The target is phosphopantetheine adenylyltransferase.

Target sequence: MKRAVYAGSFDPITNGHIDVVERSLRFLDRIVIAVSRNPAKNPLFTVKERVSLIRSVFDGRDEIEVTTFDGLLVDFLDRIGIPLIIRGLRAVSDFEYEFQMALTNRKLRPSTDTLFLMPGQQYFYVSSSVVKEIAALGGSISCFVPAQVEQALKRKLHTVRGGYACRHRNDGTQRAGSARTGTAGNCGSRR

Starting nanobody binder, numbered sequentially along its chain: QVQLQESGGGSVQAGGSLRLSCVASGSDLRVKLMDWYRQAPGKQRELVAGIFADGVTDYGDFVKGRFTISRDNAKNTVYLQMDSLKPEDTAVYYCAAIIRPRGEDSHLYWGHGTQVTVSS

In silico complex, binder last:
């Protein structure tokens, strides 16, 4: 059975991450999405929230497991008996960092190796940081994240700004009543 | 057709309690996350509470432990138990949810709102 680990912060998961997962499953039987608990980053979402979002995105998919880890990625891989790391490559500047990390991981655990996948062109510039920045400025992010992730970002940005007082836009007003339209349908191809 | 319907609103004296319900109706729905918002006259709509399908919750700062969100996934229903109500809790309360109908993408849906009035 061919398995690999896709590790990261996923703060939050984006359509770029999802595309990497789906592309990896063309070659793998299962994938483990491992959310890092390492505190070096300043996350918008808690680890529990990030896991909940990822599980929501992939609900009903038995070939996708979602878990957490802390410490060195290679130690986690050794504990679960999976020697293969999946990474997405989005742009030329990612390559030098990802190459160095892949070599470092193999030096630390020689049985470990890294498979790189390029996401679709529409996702080359999609990152959690860019998505968070656009959302904080009031821009539309519906093309970059699933609907539940977009909604979760809207919740958090109210909380992050120390309350809800000065919103110019009433998030989640109106789109709908009972209508299903809008957000997810605006970006061309869907799954 | 997907619809959200709130119920349980009404009038209560300060210190009292109310339990709001919101039911998502439609064929073969996957309800991913459910939220309660409120809007007082002349104010912007604000998050009261949200809950993921796995039960992970988030609350607005003003709640301070007075409200509890819960859900029954088998009934596609979300609840808001509101205790120790204050006059400033007077508002229209709206259910919102991210729902994936069978064969479709996930979308945000809103209910029509239910009035909660808390008198001194």
């Amino acid at each position: 059975m061919k398995r690999a680990v896709y590790a990261g912060s996923f703060d939050p998961i984006t359509n770029g991450h999802i595309d990497v997962v789906e592309r990896s499953l063309r070659f793998l039987d299962r994938i483990v999405i491992a959310v890092s608990r390492n505190p070096a980053k300043n996350p918008l979402f808690t680890v529990k929230e990030r896991v909940s979002l990822i599980r929501s995105v992939f609900d009903g998919r038995d070939e996708i497991e979602v878990t957490t880890f802390d410490g060195l990625l290679v130690d986690f891989l050794d504990r679960i008996g999976i020697p293969l790391i999946i990474r997405g490559l989005r742009a030329v500047s990612d390559f030098e960092y990802e190459f160095q990390m892949a070599l470092t991981n193999r030096k630390l655990r020689p049985s470990t190796d890294t498979l790189f996948l390029m996401p679709g062109q529409q996702y080359f510039y999609v990152s959690s940081s860019v998505v968070k920045e656009i959302a904080a400025l009031g821009g539309s992010i519906s093309c970059f994240v699933p609907a539940q992730v977009e909604q979760a970002l809207k919740r958090k940005l109210h909380t992050v700004r120390g309350g809800y007082a000065c919103r110019h836009r009433n998030d989640g007003t109106q789109r709908a009543g009972s209508a299903r339209t809008g957000t997810a349908g605006n970006c061309g191809s869907r799954r | 057709q997907v619809q959200l319907q709130e119920s349980g609103g009404g009038s209560v004296q300060a210190g009292g309690s109310l339990r709001l319900s919101c039911v998502a109706s439609g064929s073969d729905l996957r309800v991913k996350l459910m939220d309660w918002y409120r809007q007082a006259p002349g104010k912007q709509r604000e998050l009261v509470a949200g809950i993921f399908a796995d039960g992970v919750t988030d609350y607005g700062d003003f709640v301070k432990g007075r409200f509890t969100i819960s859900r029954d996934n088998a009934k596609n229903t979300v609840y808001l138990q509101m205790d120790s109500l204050k006059p400033e809790d007077t508002a229209v309360y709206y259910c919102a949810a991210i729902i994936r109908p069978r064969g479709e993408d996930s979308h945000l849906y809103w209910g029509h709102g239910t009035q909660v009035t808390v008198s001194s």

All structures and binding outcomes below are computational predictions, and none has been measured.

## Candidate 1

Q: What happens when the binder has asparagine in place of Lys32 (CDR1), arginine in place of Asp54 (CDR2) and valine in place of Ile98 (CDR3)?

A: The combination is predicted to be strongly deleterious, so the starting design remains the parent sequence. In the parent, Lys32 forms a salt bridge with target Asp59 and a hydrogen bond to the backbone of Ser56. Asp54 hydrogen-bonds to target Ser52, and Ile98 rests against target Ala147, Gln148 and Gln151. The candidate cannot be placed reliably, and no single replacement can be blamed.

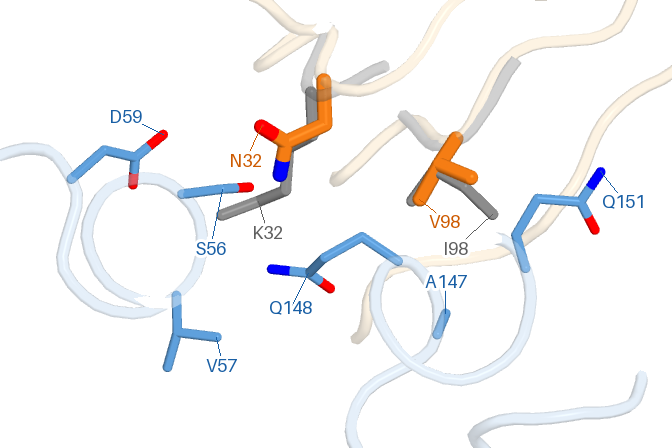
Valine in place of Ile98 and asparagine in place of Lys32, overlaid on the parent's pose near target Ser56, Asp59 and Gln148, with old side chains gray, new ones orange and target residues blue. These views use one predicted model apiece and draw its polar contacts as dashes; the text counts only contacts that most of the models share.

## Candidate 2

Q: How does the binder fare with lysine in place of Ser106, in CDR3?

A: It scores far below the parent sequence and is dropped. Ser106 only grazes target Ala147 and Gln148, yet with lysine no dependable binding arrangement emerges. A long, positively charged side chain may be hard to accommodate here, although such faint original contacts do little to explain the loss.

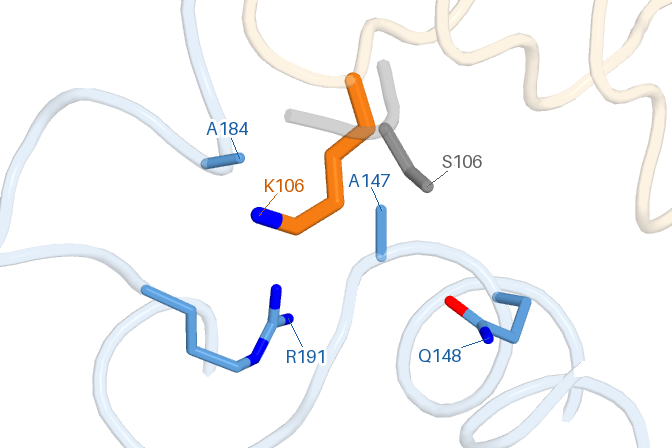
Lysine in place of Ser106, overlaid on the parent's pose near target Ala147 and Gln148.

## Candidate 3

Q: What follows from serine in place of Asp35 (CDR1), threonine in place of Asp54 (CDR2) and arginine in place of Tyr109 (CDR3)?

A: The predicted effect is strongly negative, and the parent sequence stays. Asp35 normally hydrogen-bonds to target Gln151 and pairs with target Arg155, while Asp54 bonds to target Ser52 and Tyr109 lies against target Arg180. The candidate's position is uncertain. Removing acids while adding a positive charge plausibly suits this arginine-bearing surface poorly.

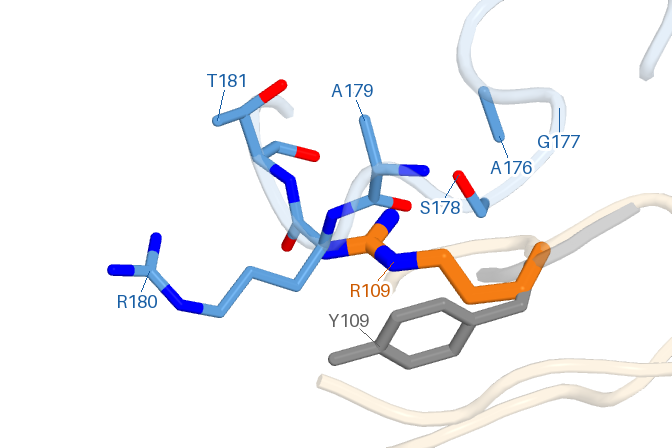
Arginine in place of Tyr109, overlaid on the parent's pose near target Ala179, Arg180 and Thr181.

## Candidate 4

Q: Within CDR3, what is the effect of tyrosine in place of Ile98, aspartate in place of Glu104 and tryptophan in place of His107?

A: This candidate falls far below the parent sequence and is set aside. Glu104 had formed a salt bridge with target Arg180, and His107 had leaned on that arginine and bonded to its backbone. No convincing complex is predicted now. A shorter acid might not reach, or the larger rings at 98 and 107 might crowd the interface, but these possibilities cannot be separated.

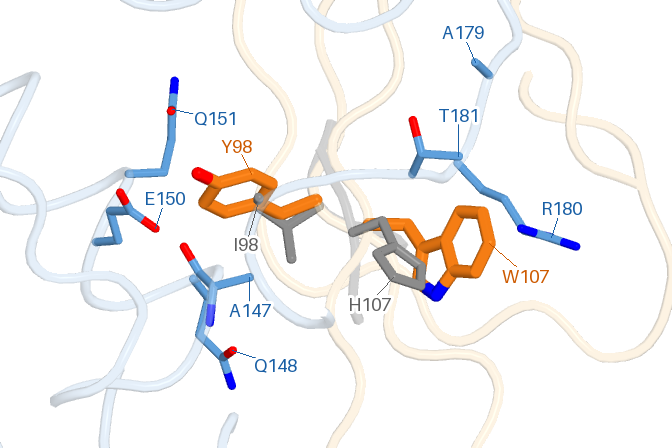
Tyrosine in place of Ile98 and tryptophan in place of His107, overlaid on the parent's pose near target Gln148, Gln151 and Arg180.

## Candidate 5

Q: What comes of serine in place of Lys32 (CDR1), together with tyrosine in place of Ser106 and serine in place of Leu108 (CDR3)?

A: The set is predicted to be beneficial and is carried forward as the new parent sequence. The binder shifts, and Tyr106 packs against target Gln148 and hydrogen-bonds to target Asp59. Binder Leu33 also gains contact with target Ala152. Meanwhile, Ser32 gives up the lysine's salt bridge and hydrogen bond, and Ser108 merely brushes target Gln151, where leucine had packed. The new contacts may outweigh those losses, but the credit belongs to the group.

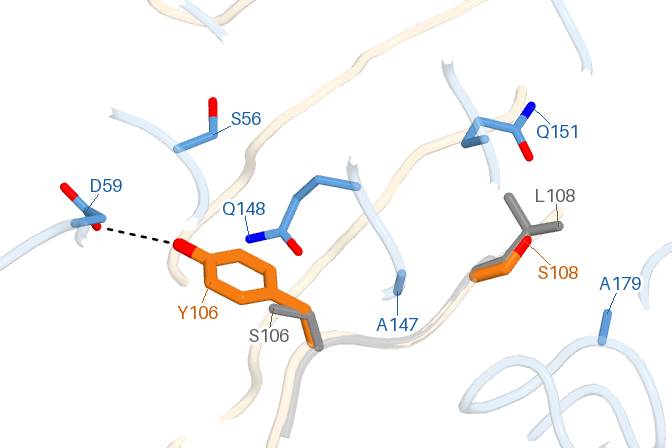
Serine in place of Leu108 and tyrosine in place of Ser106, with the old binder overlaid on the new pose near target Asp59, Gln148 and Gln151.

## Candidate 6

Q: What does histidine in place of Asp54 do in CDR2?

A: It is predicted to be highly deleterious, leaving the parent sequence unchanged. The aspartate accepts a hydrogen bond from target Ser52, whereas the histidine variant has no well-defined placement. Histidine can form hydrogen bonds too, so the aspartate's compact shape or negative charge probably matters.

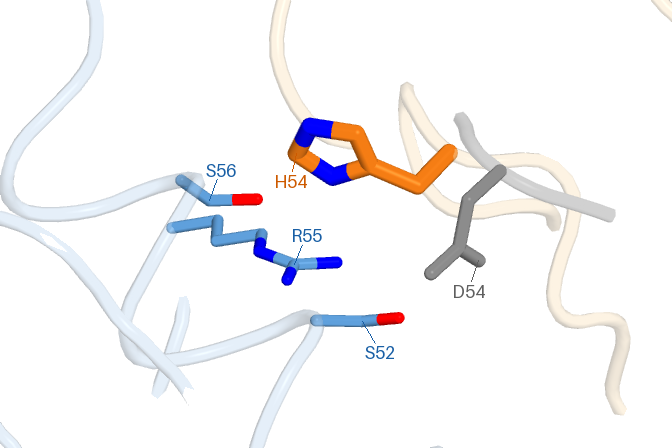
Histidine in place of Asp54, near target Ser52, Arg55 and Ser56.

## Candidate 7

Q: How does threonine in place of Ser108, in CDR3, compare with the parent sequence?

A: It scores far lower, and serine is retained. Serine lightly touches target Gln151 and Ala176, while threonine keeps only the touch on Gln151. That difference is too small to explain the drop. Branching next to the backbone may disturb the loop's shape.

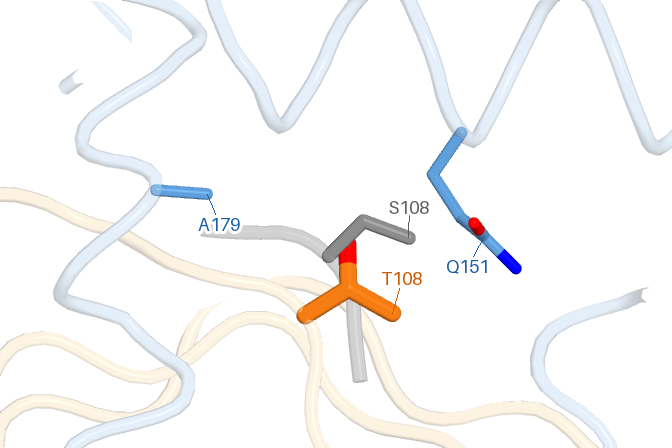
Threonine in place of Ser108, near target Gln151 and Ala179.

## Candidate 8

Q: What is predicted for methionine in place of Tyr106, in CDR3?

A: The effect is large and negative, so tyrosine stays. Methionine has no hydroxyl to offer target Asp59, and it only skims target Ser56, Ala147 and Gln148, where the ring had packed against Gln148. As the binder moves, Leu33 loses target Ala152 and Asp35 loses its hydrogen bond to target Gln151. Tyrosine appears to steady the interface in a way a flexible chain does not.

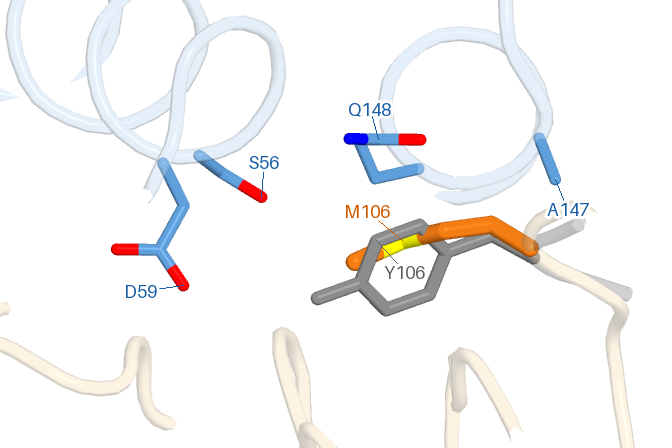
Methionine in place of Tyr106, near target Ser56, Asp59, Ala147 and Gln148.

## Candidate 9

Q: What happens in CDR2 with serine in place of Phe52?

A: The candidate scores far below the parent sequence and is discarded. The phenylalanine ring covers Ser52 and Leu53 on a target helix, and without it the complex is poorly determined. A small polar side chain presumably leaves that surface uncovered.

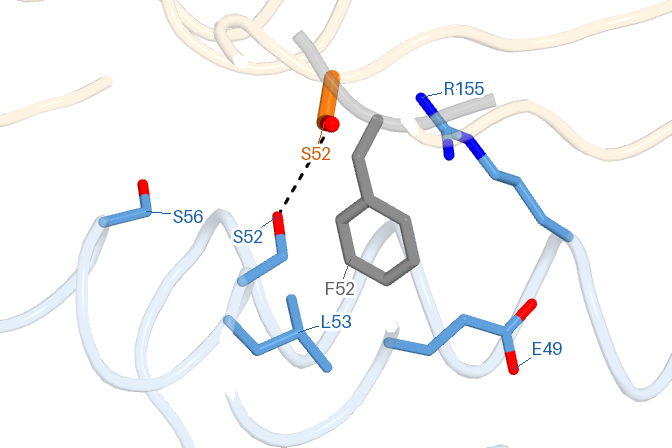
Serine in place of binder Phe52, near target Glu49, Ser52 and Leu53.

## Candidate 10

Q: How does the binder respond to phenylalanine in place of Leu33 (CDR1) and glycine in place of Ser108 (CDR3)?

A: The pair is predicted to be strongly deleterious and is not kept. Phe33 preserves the leucine's packing on target Gln148, Gln151 and Arg155 but loses Ala152. In the altered pose, Gly108 grazes target Tyr164, binder Ala96 and Ile98 pack against that tyrosine, and Asp35 no longer bonds to target Gln151. The bulkier ring or a looser loop could be responsible, and the added contacts apparently do not compensate.

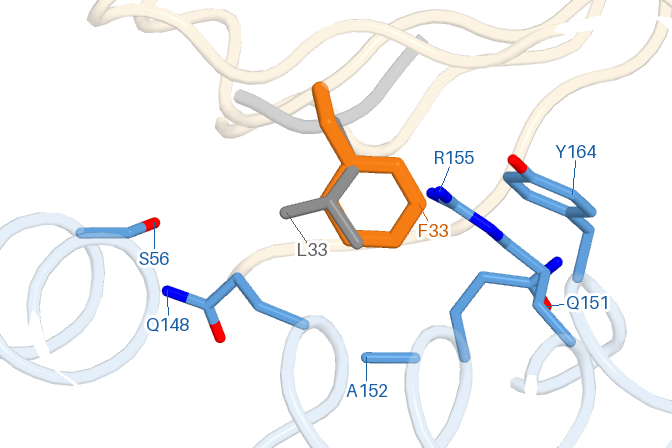
Phenylalanine in place of Leu33, near target Gln148, Gln151, Ala152 and Arg155.

## Candidate 11

Q: What results from threonine in place of Asp58 (CDR2) and glutamine in place of Asp105 (CDR3)?

A: The predicted effect is positive, and both replacements enter the parent sequence. Asp58 had a salt bridge with target Lys156 but sat close to the like charge of target Glu49. Neutral threonine gives up the bridge and hydrogen-bonds to Glu49, and after a shift binder Phe52 packs against Glu49 too. Relief of repulsion is a plausible explanation. Position 105 has no lasting target contact before or after, though its contribution cannot be excluded.

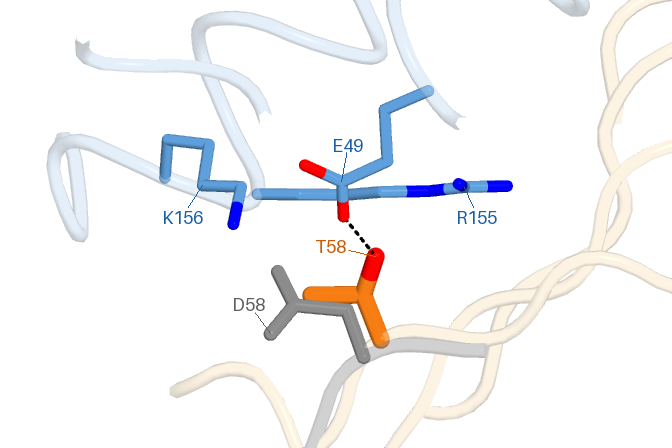
Threonine in place of Asp58, near target Glu49, Arg155 and Lys156.

## Candidate 12

Q: What is the outcome with tryptophan in place of Met34 (CDR1) and glutamine in place of Phe52 (CDR2)?

A: It scores far below the parent sequence, which is retained. No reliable pose is found. Glutamine removes the ring that lay across target Glu49, Ser52 and Leu53, echoing candidate 9. Met34 only brushes target Arg155, but a bulky tryptophan there could also disturb the nanobody's own packing.

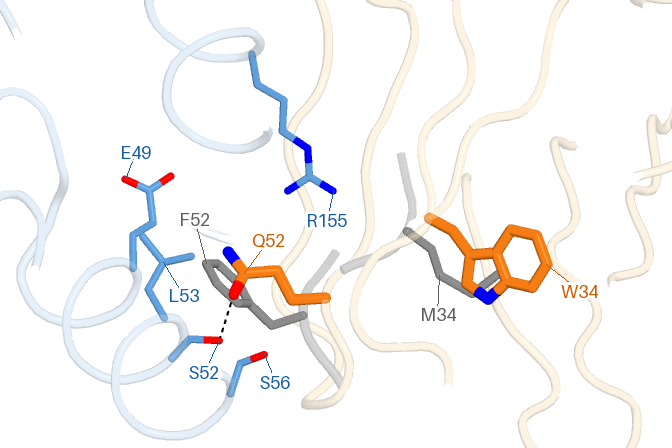
Glutamine in place of Phe52 and tryptophan in place of Met34, near target Glu49, Ser52, Leu53 and Arg155.

## Candidate 13

Q: What does glycine in place of Arg30 do in CDR1?

A: This replacement is predicted to be severely deleterious, so arginine remains. The salt bridge to target Asp59 disappears, and glycine makes no sustained contact. The binder also shifts, losing the hydrogen bond from the Ile51 backbone to target Arg155 and the packing of Phe52 on target Glu49. The charge pair seems to help position CDR2, although glycine's flexibility may add to the damage.

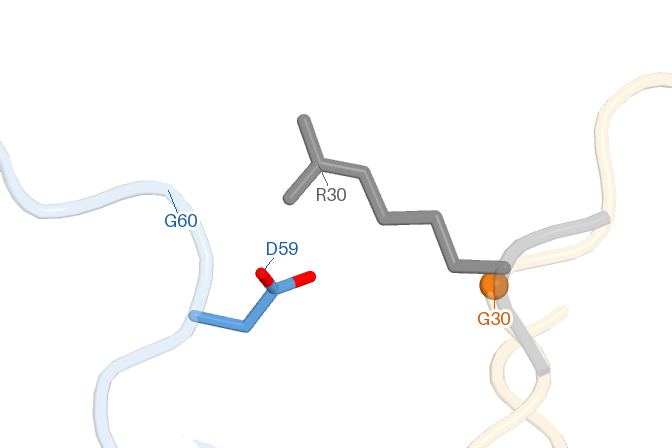
Glycine in place of Arg30, near target Asp59 and Gly60.

## Candidate 14

Q: How do phenylalanine in place of Val56 (CDR2) and tryptophan in place of Ile98 (CDR3) affect the prediction?

A: Their joint effect is strongly negative, and neither is adopted. Val56 fits against target Lys48, Glu49 and Ser52, and Ile98 against target Ala147, Gln148 and Gln151. With large rings at both sites, the binder has no trustworthy placement. Crowding is a reasonable inference, though it could arise at either site.

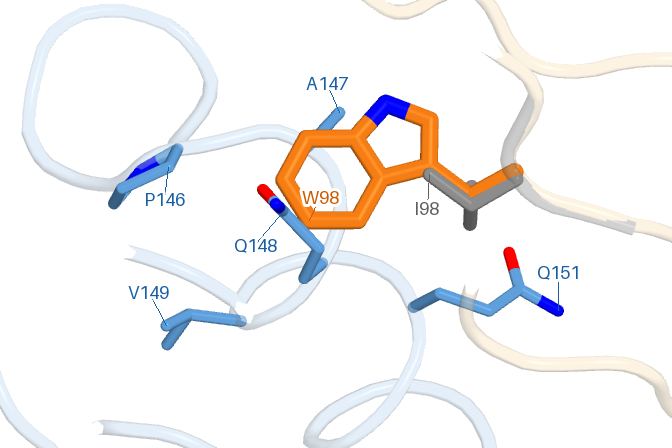
Tryptophan in place of Ile98, overlaid on the parent's pose near target Ala147, Gln148 and Gln151.

## Candidate 15

Q: What comes of tyrosine in place of Phe52 (CDR2), with leucine in place of Ile98 and glutamine in place of Ser108 (CDR3)?

A: The combination is predicted to be roughly neutral, and the parent sequence stands. Tyr52 covers the same target residues as phenylalanine. Leu98 keeps target Ala147 and Gln148 but loses Gln151, against which Gln108 now packs. The pose moves, so binder Asp54 gains packing on target Ser52, while Asp35 and Tyr37 lose their hydrogen bonds to target Gln151 and Asp35 stops packing on target Arg155. Gains and losses may cancel.

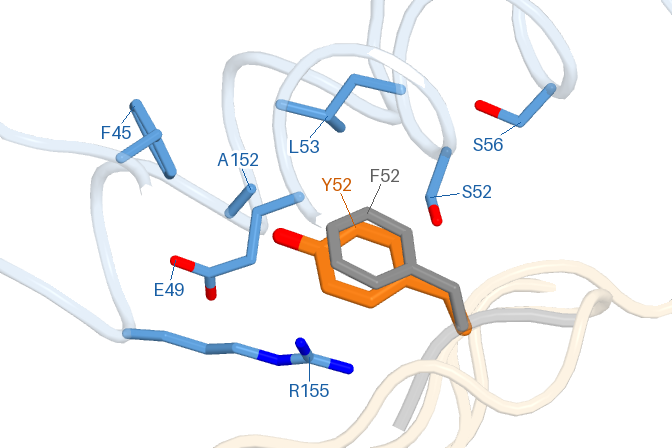
Tyrosine in place of Phe52, near target Glu49, Ser52 and Leu53.

## Candidate 16

Q: What happens with valine in place of Ile98, in CDR3, on its own?

A: It scores above the parent sequence and succeeds it. Valine keeps the packing on target Ala147, Gln148 and Gln151, and binder Ser108 gains a hydrogen bond to Gln151. The shorter side chain may let the loop settle closer. Valine also appeared in candidate 1, with other replacements and a different parent, which shows how a poorly scoring combination can conceal a useful change.

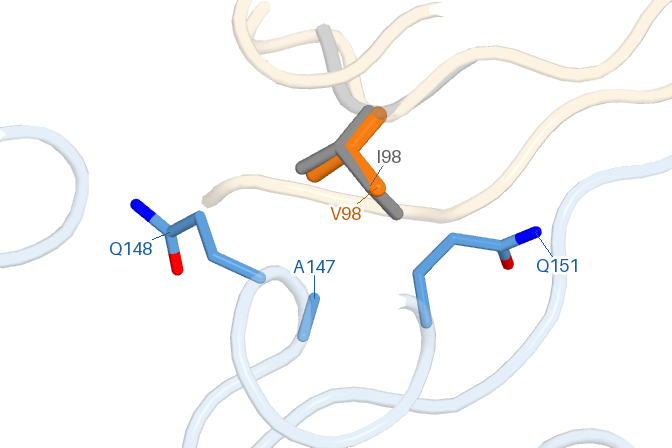
Valine in place of Ile98, near target Ala147, Gln148 and Gln151.

## Candidate 17

Q: How does tryptophan in place of Asp54 fare in CDR2?

A: It is predicted to be strongly deleterious, and aspartate is kept. The acid that bonds to target Ser52 gives way to a large, uncharged ring, and the binder's position becomes uncertain. As with histidine, the site seems to prefer a small, negatively charged acceptor.

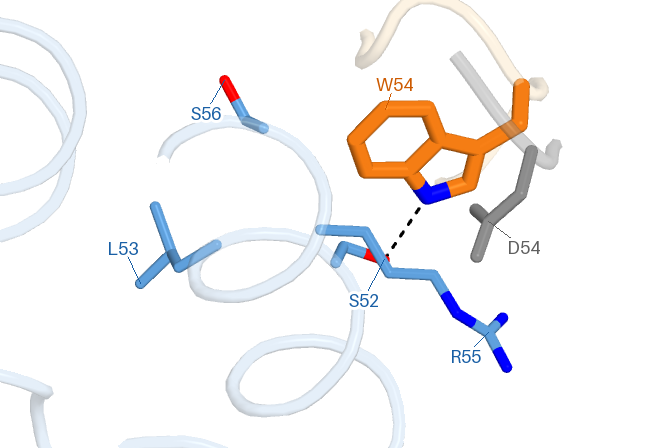
Tryptophan in place of Asp54, near target Ser52, Leu53, Arg55 and Ser56.

## Candidate 18

Q: What is the effect of tyrosine in place of Ser108, in CDR3?

A: The candidate scores far below the parent sequence and is rejected. Ser108 hydrogen-bonds to target Gln151 and pairs backbone to backbone with target Thr181, whereas tyrosine only grazes target Gln151 and Lys154. Binder Tyr37, Ile51 and Phe52 also lose their respective contacts with target Lys154, Arg155 and Glu49 as the pose changes. The rigid ring probably fits poorly where flexible glutamine was accommodated in candidate 15.

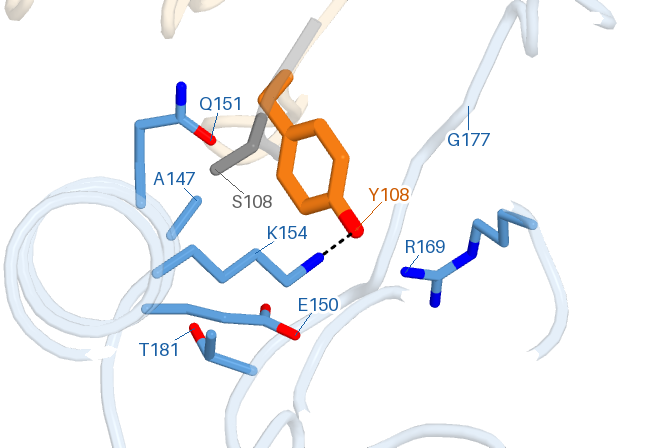
Tyrosine in place of Ser108, near target Gln151, Lys154 and Thr181.

## What the predictions favor

Candidate 16 is the best design, scoring far above the start with a confidently modelled interface. It carries the replacements Ser32, Thr58, Val98, Gln105, Tyr106 and Ser108.

Final sequence: QVQLQESGGGSVQAGGSLRLSCVASGSDLRVSLMDWYRQAPGKQRELVAGIFADGVTTYGDFVKGRFTISRDNAKNTVYLQMDSLKPEDTAVYYCAAVIRPRGEQYHSYWGHGTQVTVSS

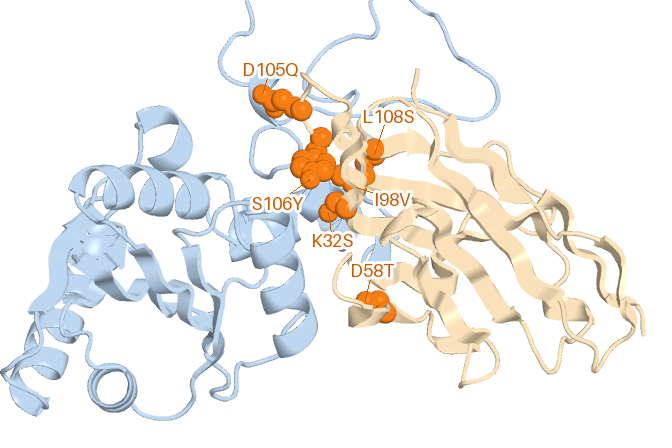
The whole final complex, with the target pale blue, the binder pale orange and side chains that differ from the start as orange spheres.

Against the target helix running from Ala147 to Arg155, the predictions favor aliphatic packing from binder Leu33 and Val98, an aromatic Tyr106 on Gln148, and an acidic Asp35 opposite Arg155. Binder Asp35, Tyr37 and Ser108 all hydrogen-bond to target Gln151.

Along the target's Lys48 to Asp59 stretch, they favor an aromatic ring at binder position 52, a compact Val56, aspartate at 54 for target Ser52, a neutral hydroxyl at 58 for target Glu49, and arginine at 30 for target Asp59. Binder Glu104, His107 and Tyr109 surround target Arg180, although they were only altered in combinations.

The predictions argue against removing Arg30 or the ring at 52, exchanging Asp54, placing lysine or methionine at 106, and placing threonine or tyrosine at 108. Large rings at 33, 56 and 98 also look unfavorable, with less certainty because each came with other replacements.